Side-chain replacements in a minibinder against an RHS protein

The target was an RHS repeat-associated core domain-containing protein from Morganellaceae.

Target sequence: MGGVNPYSYVHNPTGWVDPFGLTTTSFINDDVVNHSSKGDWKEASSMPPRDRKTFPNGRLSGGGHGQSAIRELEARGIPYNIEHTYPNGVRVGNIPNHASKAKRKGTGQSWFPENWTDADIKHAGKIVWNSPNSSTVTMLSGGTMVSGTHNGVFIRVVRDPKGGGSIFPDNSIQP

Starting minibinder sequence: MKDHIKRIMIKAAKEIFDNIDNLDLTKSYIVTVPDPDFGDVNAVVSEADDGKFFVALTIEGKEYVDFVSEDEVEAFNQ

Structure prediction before any mutation:
């Protein structure tokens, strides 16, 4: 691994607070929750013909960190692997037919604990976003990420600069 | 300055992306990016949502953080 060193480090720039208290959770709408929990799906009918034979049951392309995504994978007959379960119930693994290379092998996909519903994920995102104990980062490109723990799960809540967002459990930082 | 720092972040994410099949993404990785203006920059790279990498680095005592997408890495190679 040339310039890559395996290192268990979590960078969380603590101490940043929105000085005006101008936080709102209205961006955590049904679209953000559906992306975060059930996921974004590419359907076979929307693919080029050459890809339809490879992905006849469609393909997860983004999000999908809830149990509802796993139920959808199972309903479609799409394989997934859980490689590790943290003590708090967060799972990490992969989906070999995922659209993203980082999610196809190893531990690139994270899932909330099995018993968390879509409503639980939405609630957790809103609680973490508004909590004074969470850390807030304004990203170089302009979006905002708020990170914190709710019900024993460390989660990240992202507001994209162009609209939209995501709620997901971190792959490495779990209690 | 912003564009320069972002290019360093993309280079760091590219190192992870090019080796992704061999990496454990429950870990963060330090990637050293040589830069003619800032010397060797150490970036911390980890997995985030949807084929994005979370990248953090410090230049001249200031911390910079962003996501870098797989699309940004692939466009950099063009």
């Amino acid at each position: 691994m040339g310039g890559v060193n395996p290192y268990s480090y979590v960078h969380n720039p603590t101490g940043w607070v929105d000085p005006f208290g101008l936080t709102t959770t209205s961006f955590i709408n049904d679209d953000v929750v559906n992306h975060s929990s059930k996921g974004d799906w590419k359907e076979a009918s929307s693919m080029p013909p050459r890809d339809r034979k490879t992905f006849p049951n469609g393909r997860l392309s983004g999000g999908g960190h809830g149990q509802s995504a796993i139920r959808e994978l199972e309903a479609r007959g799409i394989p997934y692997n859980i490689e590790h379960t943290y003590p708090n119930g967060v799972r990490v693994g992969n989906i070999p037919n995922h659209a993203s290379k980082a999610k196809r092998k190893g531990t690139g996909q994270s899932w909330f604990p099995e018993n968390w519903t879509d409503a639980d994920i939405k609630h957790a995102g809103k609680i973490v976003w508004n909590s004074p104990n969470s850390s807030t980062v304004t990203m170089l490109s302009g979006g905002t990420m708020v990170s914190g723990t709710h019900n024993g799960v460390f989660i990240r809540v992202v507001r994209d600069p162009k609209g939209g967002g995501s709620i997901f459990p971190d792959n490495s930082i779990q209690p | 300055m912003k564009d320069h720092i972002k290019r360093i972040m993309i280079k760091a994410a590219k190192e992870i992306f090019d080796n992704i099949d061999n990496l454990d993404l429950t870990k963060s990785y330090i990637v050293t990016v040589p830069d003619p203006d800032f010397g060797d920059v150490n970036a911390v790279v980890s997995e985030a949502d949807d084929g994005k990498f979370f990248v953090a680095l410090t230049i001249e005592g200031k911390e910079y953080v962003d996501f870098v997408s797989e699309d940004e890495v692939e466009a950099f190679n063009q």

All structures were generated computationally, and the effects on binding were predicted from them rather than measured.

1. The first candidate combined Y29I and I30V in the binder's first strand, where neither residue had a lasting contact with the target. Checked in silico, the pair looked like a downgrade, so the starting sequence remained the working design. The new residues also stayed off the target, but binder K2 and D24 lost their hydrogen bonds to target L140 and T107, respectively. Smaller side chains may have altered the binder's own packing, with effects that reached the interface.

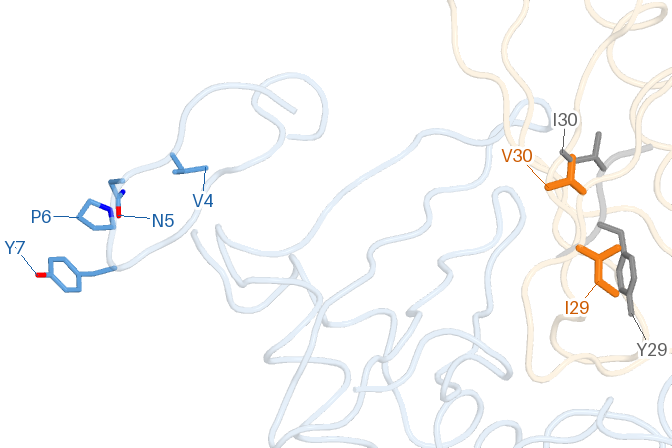
Y29I and I30V are shown with target V4, N5, P6 and Y7, with old side chains in gray, new ones in orange and target residues in blue. These views use one predicted model apiece and draw its polar contacts as dashes; some don't hold up in repeat predictions, and the text doesn't count them.

2. A48S and D49Y changed the second strand. A48 had hydrogen-bonded through its backbone to target K103, while D49 had bonded to target H35, H65 and S166 and rested against F168. With both applied, binding was predicted to strengthen, and this became the working design. S48 kept the backbone bond, and Y49 lay against target V158 and F168. The binder shifted, giving up hydrogen bonds to target T107 while its F54 and V65 reached target M139. Added nonpolar contact plausibly outweighed the lost bonds, though neither replacement was tested alone.

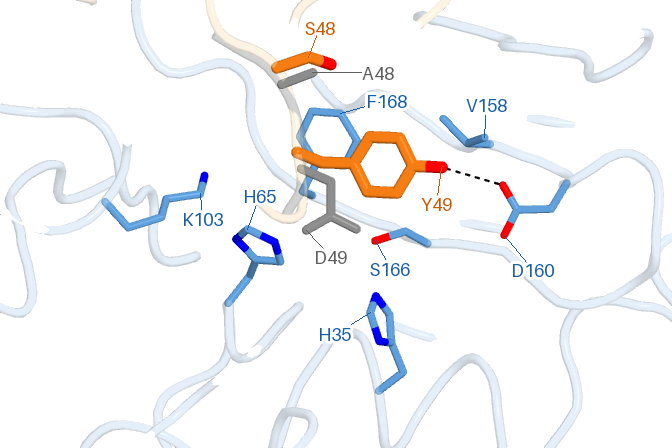
D49Y and A48S are shown with target H35, H65, K103, V158, S166 and F168.

3. D50S shortened a binder loop residue that had hydrogen-bonded to target H35 and the backbone of G63. Were it adopted, the target was expected to be held far more weakly, so D50 stayed. Serine kept the bond to G63 but lost H35, which suggested that this polar site needed the reach or negative charge of aspartate.

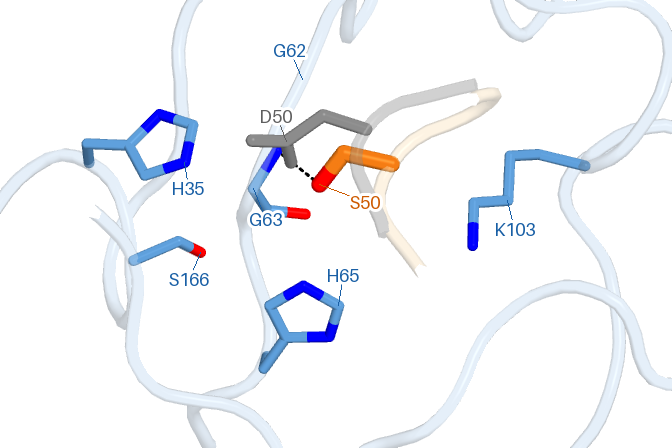
D50S is shown with target H35, G63, H65, K103 and S166.

4. S46K in the second strand came with E70D in the second helix. S46 had no regular partner, whereas E70 had hydrogen-bonded to target S100 and the backbone of K101 and A102. In silico, this looked like a large downgrade, and it was dropped. K46 sat near the likewise positive target R156, and the shorter D70 lost the bond to A102. Charge repulsion, reduced reach or both could have been responsible.

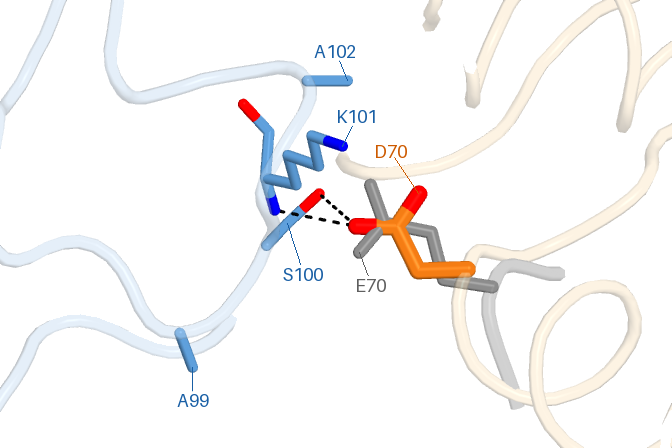
E70D is shown with target A99, S100, K101 and A102.

5. The next candidate paired E47H in the second strand with D66I in the fourth. E47 had only grazed target G108 and N171, while D66 had leaned on target L140 and hydrogen-bonded to the side chain and backbone of S141. With the pair applied, binding was predicted to weaken greatly, and neither was kept. The binder could not be placed reliably, leaving its new contacts unknown. One possible cause was that an isoleucine side chain cannot form hydrogen bonds.

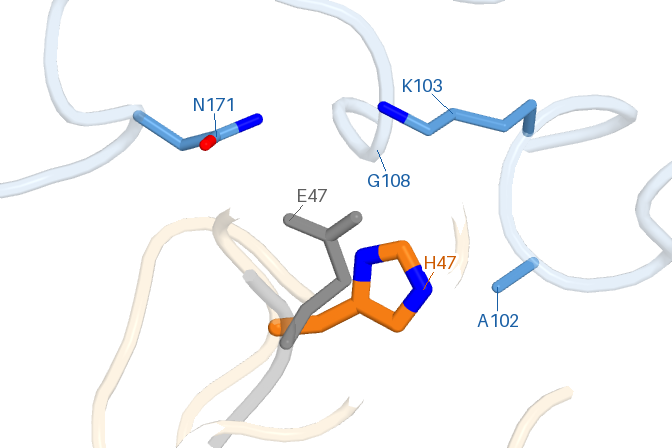
E47H is shown with target A102, K103, G108 and N171.

6. I20W enlarged a first-helix residue that had touched target K101 and A102, and Y49S removed the ring lying against target V158 and F168. Had they been adopted, the predicted hold on the target would have been much weaker, so the working design stood. No dependable bound arrangement emerged. Tryptophan might have crowded the target's helix, or serine might have left a gap, but the effects could not be separated.

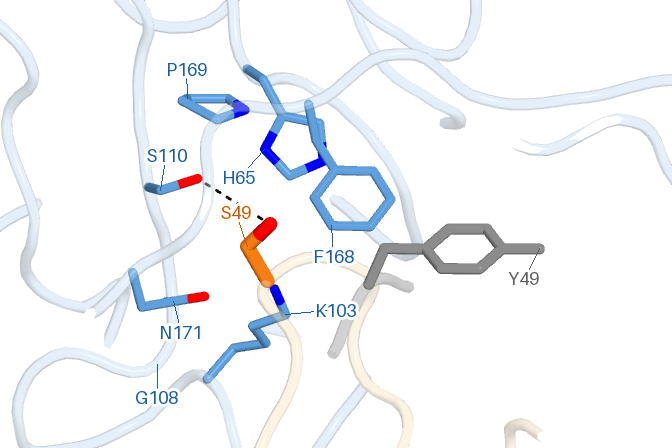
Y49S is shown with target H65, K103, F168 and N171.

7. D21N and D50Q exchanged two binder acids for neutral amides. D21 in the first helix had rested against target K105, and D50 had bonded to target H35 and G63. The computed check pointed to a severe downgrade, and the candidate was set aside. Its position on the target was uncertain. A need for aspartate at position 50 would fit both this result and D50S, although D21N may have contributed.

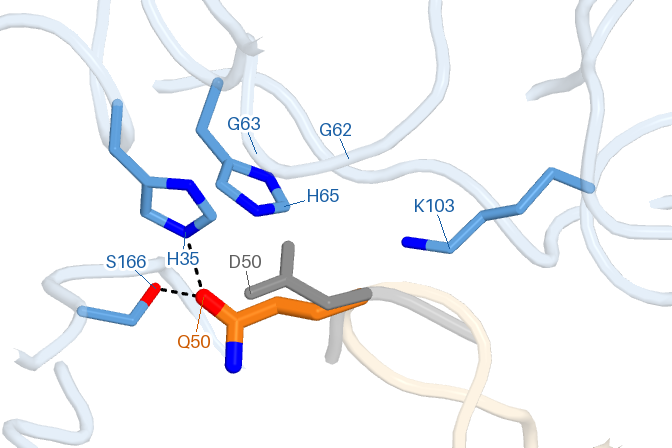
D50Q is shown with target H35, G63, H65 and K103.

8. F53V trimmed a third-strand residue that had made no consistent contact with the target. Once it was applied, modelled binding weakened sharply, so F53 was retained. There was no trustworthy docked structure, and contacts did not explain the loss. The ring may have supported the binder's own fold.

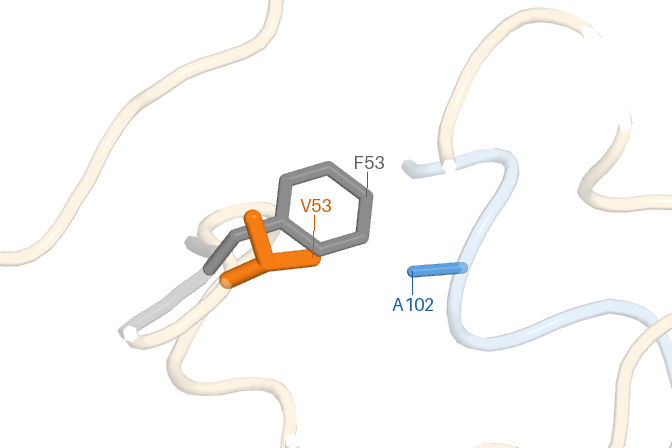
F53V is shown with target A102.

9. E47I and E70V replaced two binder glutamates with branched, nonpolar residues. E47 had brushed target G108 and N171, and E70 had hydrogen-bonded along target S100 to A102. If both were adopted, the target was expected to be held far more loosely, so they were discarded. The binder found no well-defined placement. Valine could not have made glutamate's side-chain bonds, a likely cost, though E47I clouded the comparison.

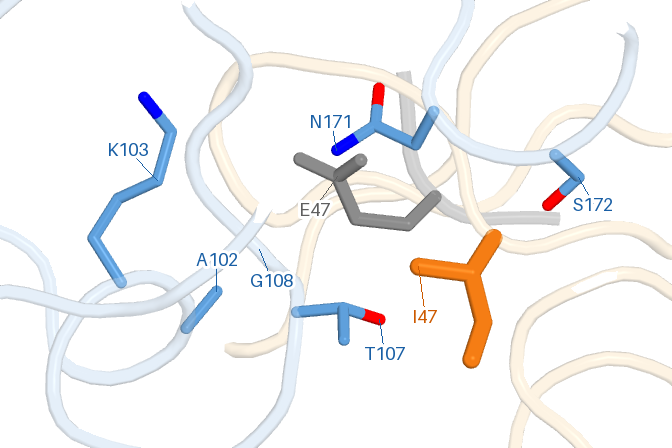
E47I is shown with target A102, K103, G108 and N171.

10. F67L altered a fourth-strand residue that had nestled among target M139, M145 and V158. Checked in silico, it looked like an upgrade and entered the working design. L67 kept M139 and V158 but no longer reached M145. The binder shifted, bringing its S48 against target N171 and its F54 away from target M139. A smaller side chain that was still hydrophobic perhaps let the surfaces settle together more comfortably.

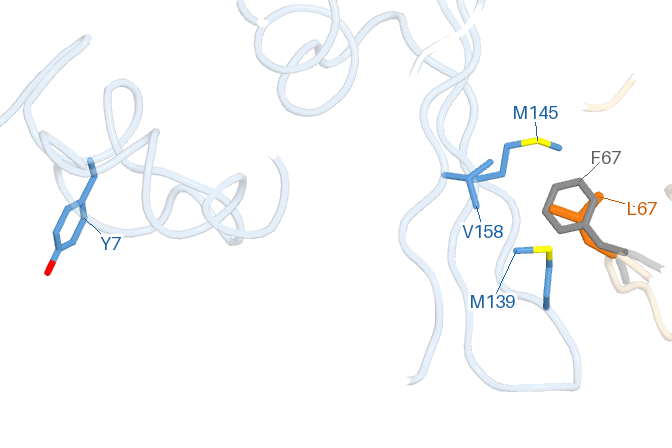
F67L is shown with target M139, M145 and V158.

11. V65F and D66I changed neighbors in the fourth strand. V65 had touched target M139 and shared a backbone hydrogen bond with L140, while D66 had contacted target L140 and bonded to S141. With these in place, predicted binding fell steeply, and neither was carried forward. The complex could not be modelled with confidence. Extra bulk may have disturbed the backbone pairing, and D66I again removed the side chain that bonded to S141.

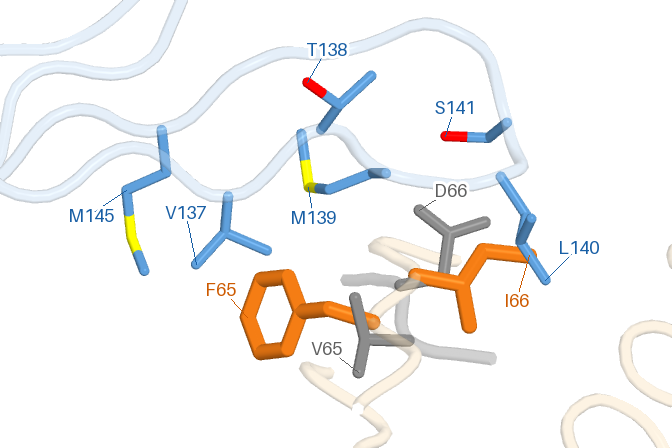
V65F and D66I are shown with target V137, M139, L140 and S141.

12. F17N put a small polar residue in the first helix, where phenylalanine had lain against target K101. Were it adopted, a much weaker hold on the target was predicted, so it was rejected. N17 made a backbone hydrogen bond to K101 instead, and binder F54 lost contact with target V137. Lysine has a long hydrocarbon stem, and the new bond apparently could not make up for nonpolar packing against it.

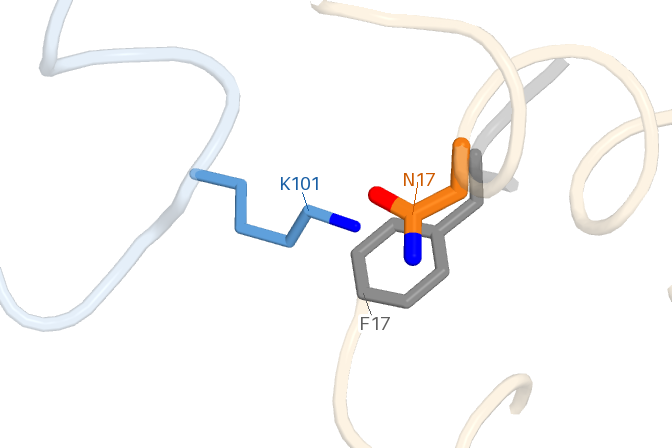
F17N is shown with target K101.

13. F54N replaced a third-strand ring that had covered target V137 and M145. In silico, it looked like a major downgrade, and F54 stayed. Asparagine only skimmed M145, and binder V65 lost contact with target M139. The amide was probably too small and polar for this hydrophobic patch.

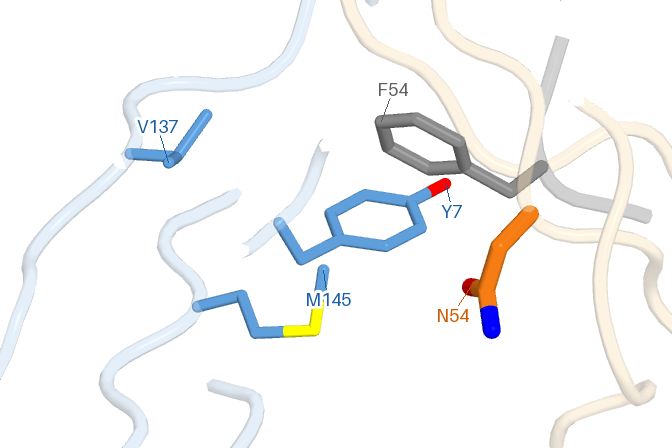
F54N is shown with target Y7, V137 and M145.

14. Y49R replaced the binder tyrosine that by now lay against target M145 and R156. When it was applied, binding was predicted to weaken greatly, so the working design kept Y49. R49 touched target F168 and N171 and formed a salt bridge with D170, but it also came close to the positive R156. Repulsion and the loss of the ring likely cost more than the salt bridge returned.

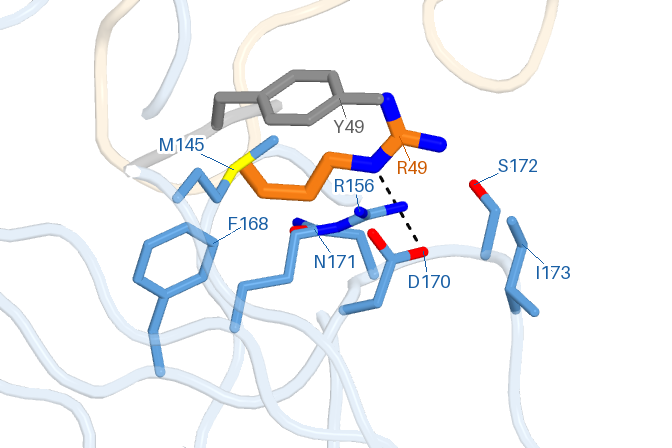
Y49R is shown with target M145, R156, F168, D170 and N171.

15. F17L was combined with E47P. Binder F17 had rested on target K101, and E47 now made only glancing contact with target A102. With both adopted, the target was expected to be held more tightly, and they joined the working design. L17 preserved the K101 contact, P47 had no stable partner, and binder D21 regained contact with target K105. Leucine offered the nonpolar surface that asparagine had lacked, and proline may have stiffened the backbone, but neither could be credited separately.

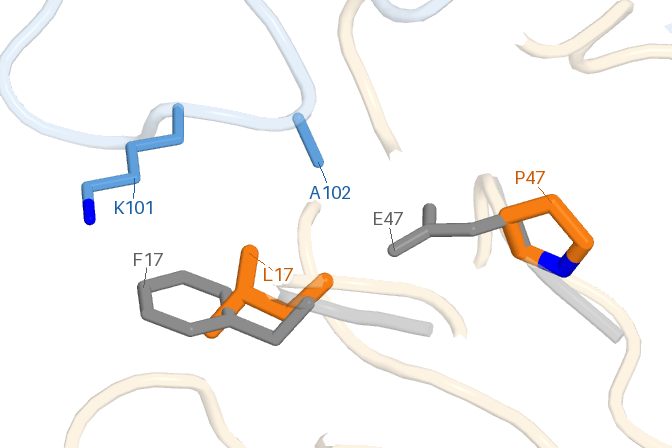
F17L and E47P are shown with target K101 and A102.

The best design overall carried F17L, E47P, A48S, D49Y and F67L. It was predicted to bind far better than the starting design, with a confidently modelled interface.

Final minibinder sequence: MKDHIKRIMIKAAKEILDNIDNLDLTKSYIVTVPDPDFGDVNAVVSPSYDGKFFVALTIEGKEYVDLVSEDEVEAFNQ

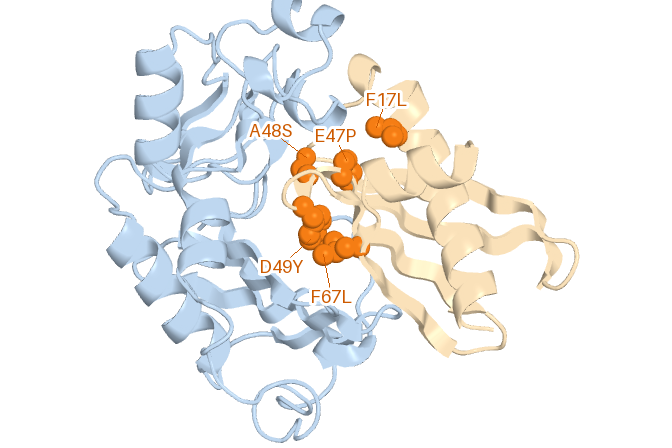
The final complex is shown with the target in pale blue, the binder in pale orange and the side chains that differ from the start as orange spheres.

Taken together, the predictions favored hydrophobic cover for the target's strand residues V137, M139, M145, V158 and F168. The binder supplied it with aromatic rings at 49 and 54, valine at 65, and leucine in preference to phenylalanine at 67. Its first helix covered target L140 with K2, I5 and M9, and did best with a nonpolar residue at 17 against target K101.

The predictions also favored well-placed acids. The clearest case was binder D50, which in the final model hydrogen-bonded to target H35, G63, H65 and S166 and formed a salt bridge with K103. Binder D66 at target S141 and binder E70 at target S100 to A102 also appeared worth keeping, although that evidence came only from paired replacements. The changes to avoid, by these predictions, were positive charge near target R156, small polar residues at the hydrophobic contacts, and casual trimming of binder residues such as F53 that lacked a steady contact with the target.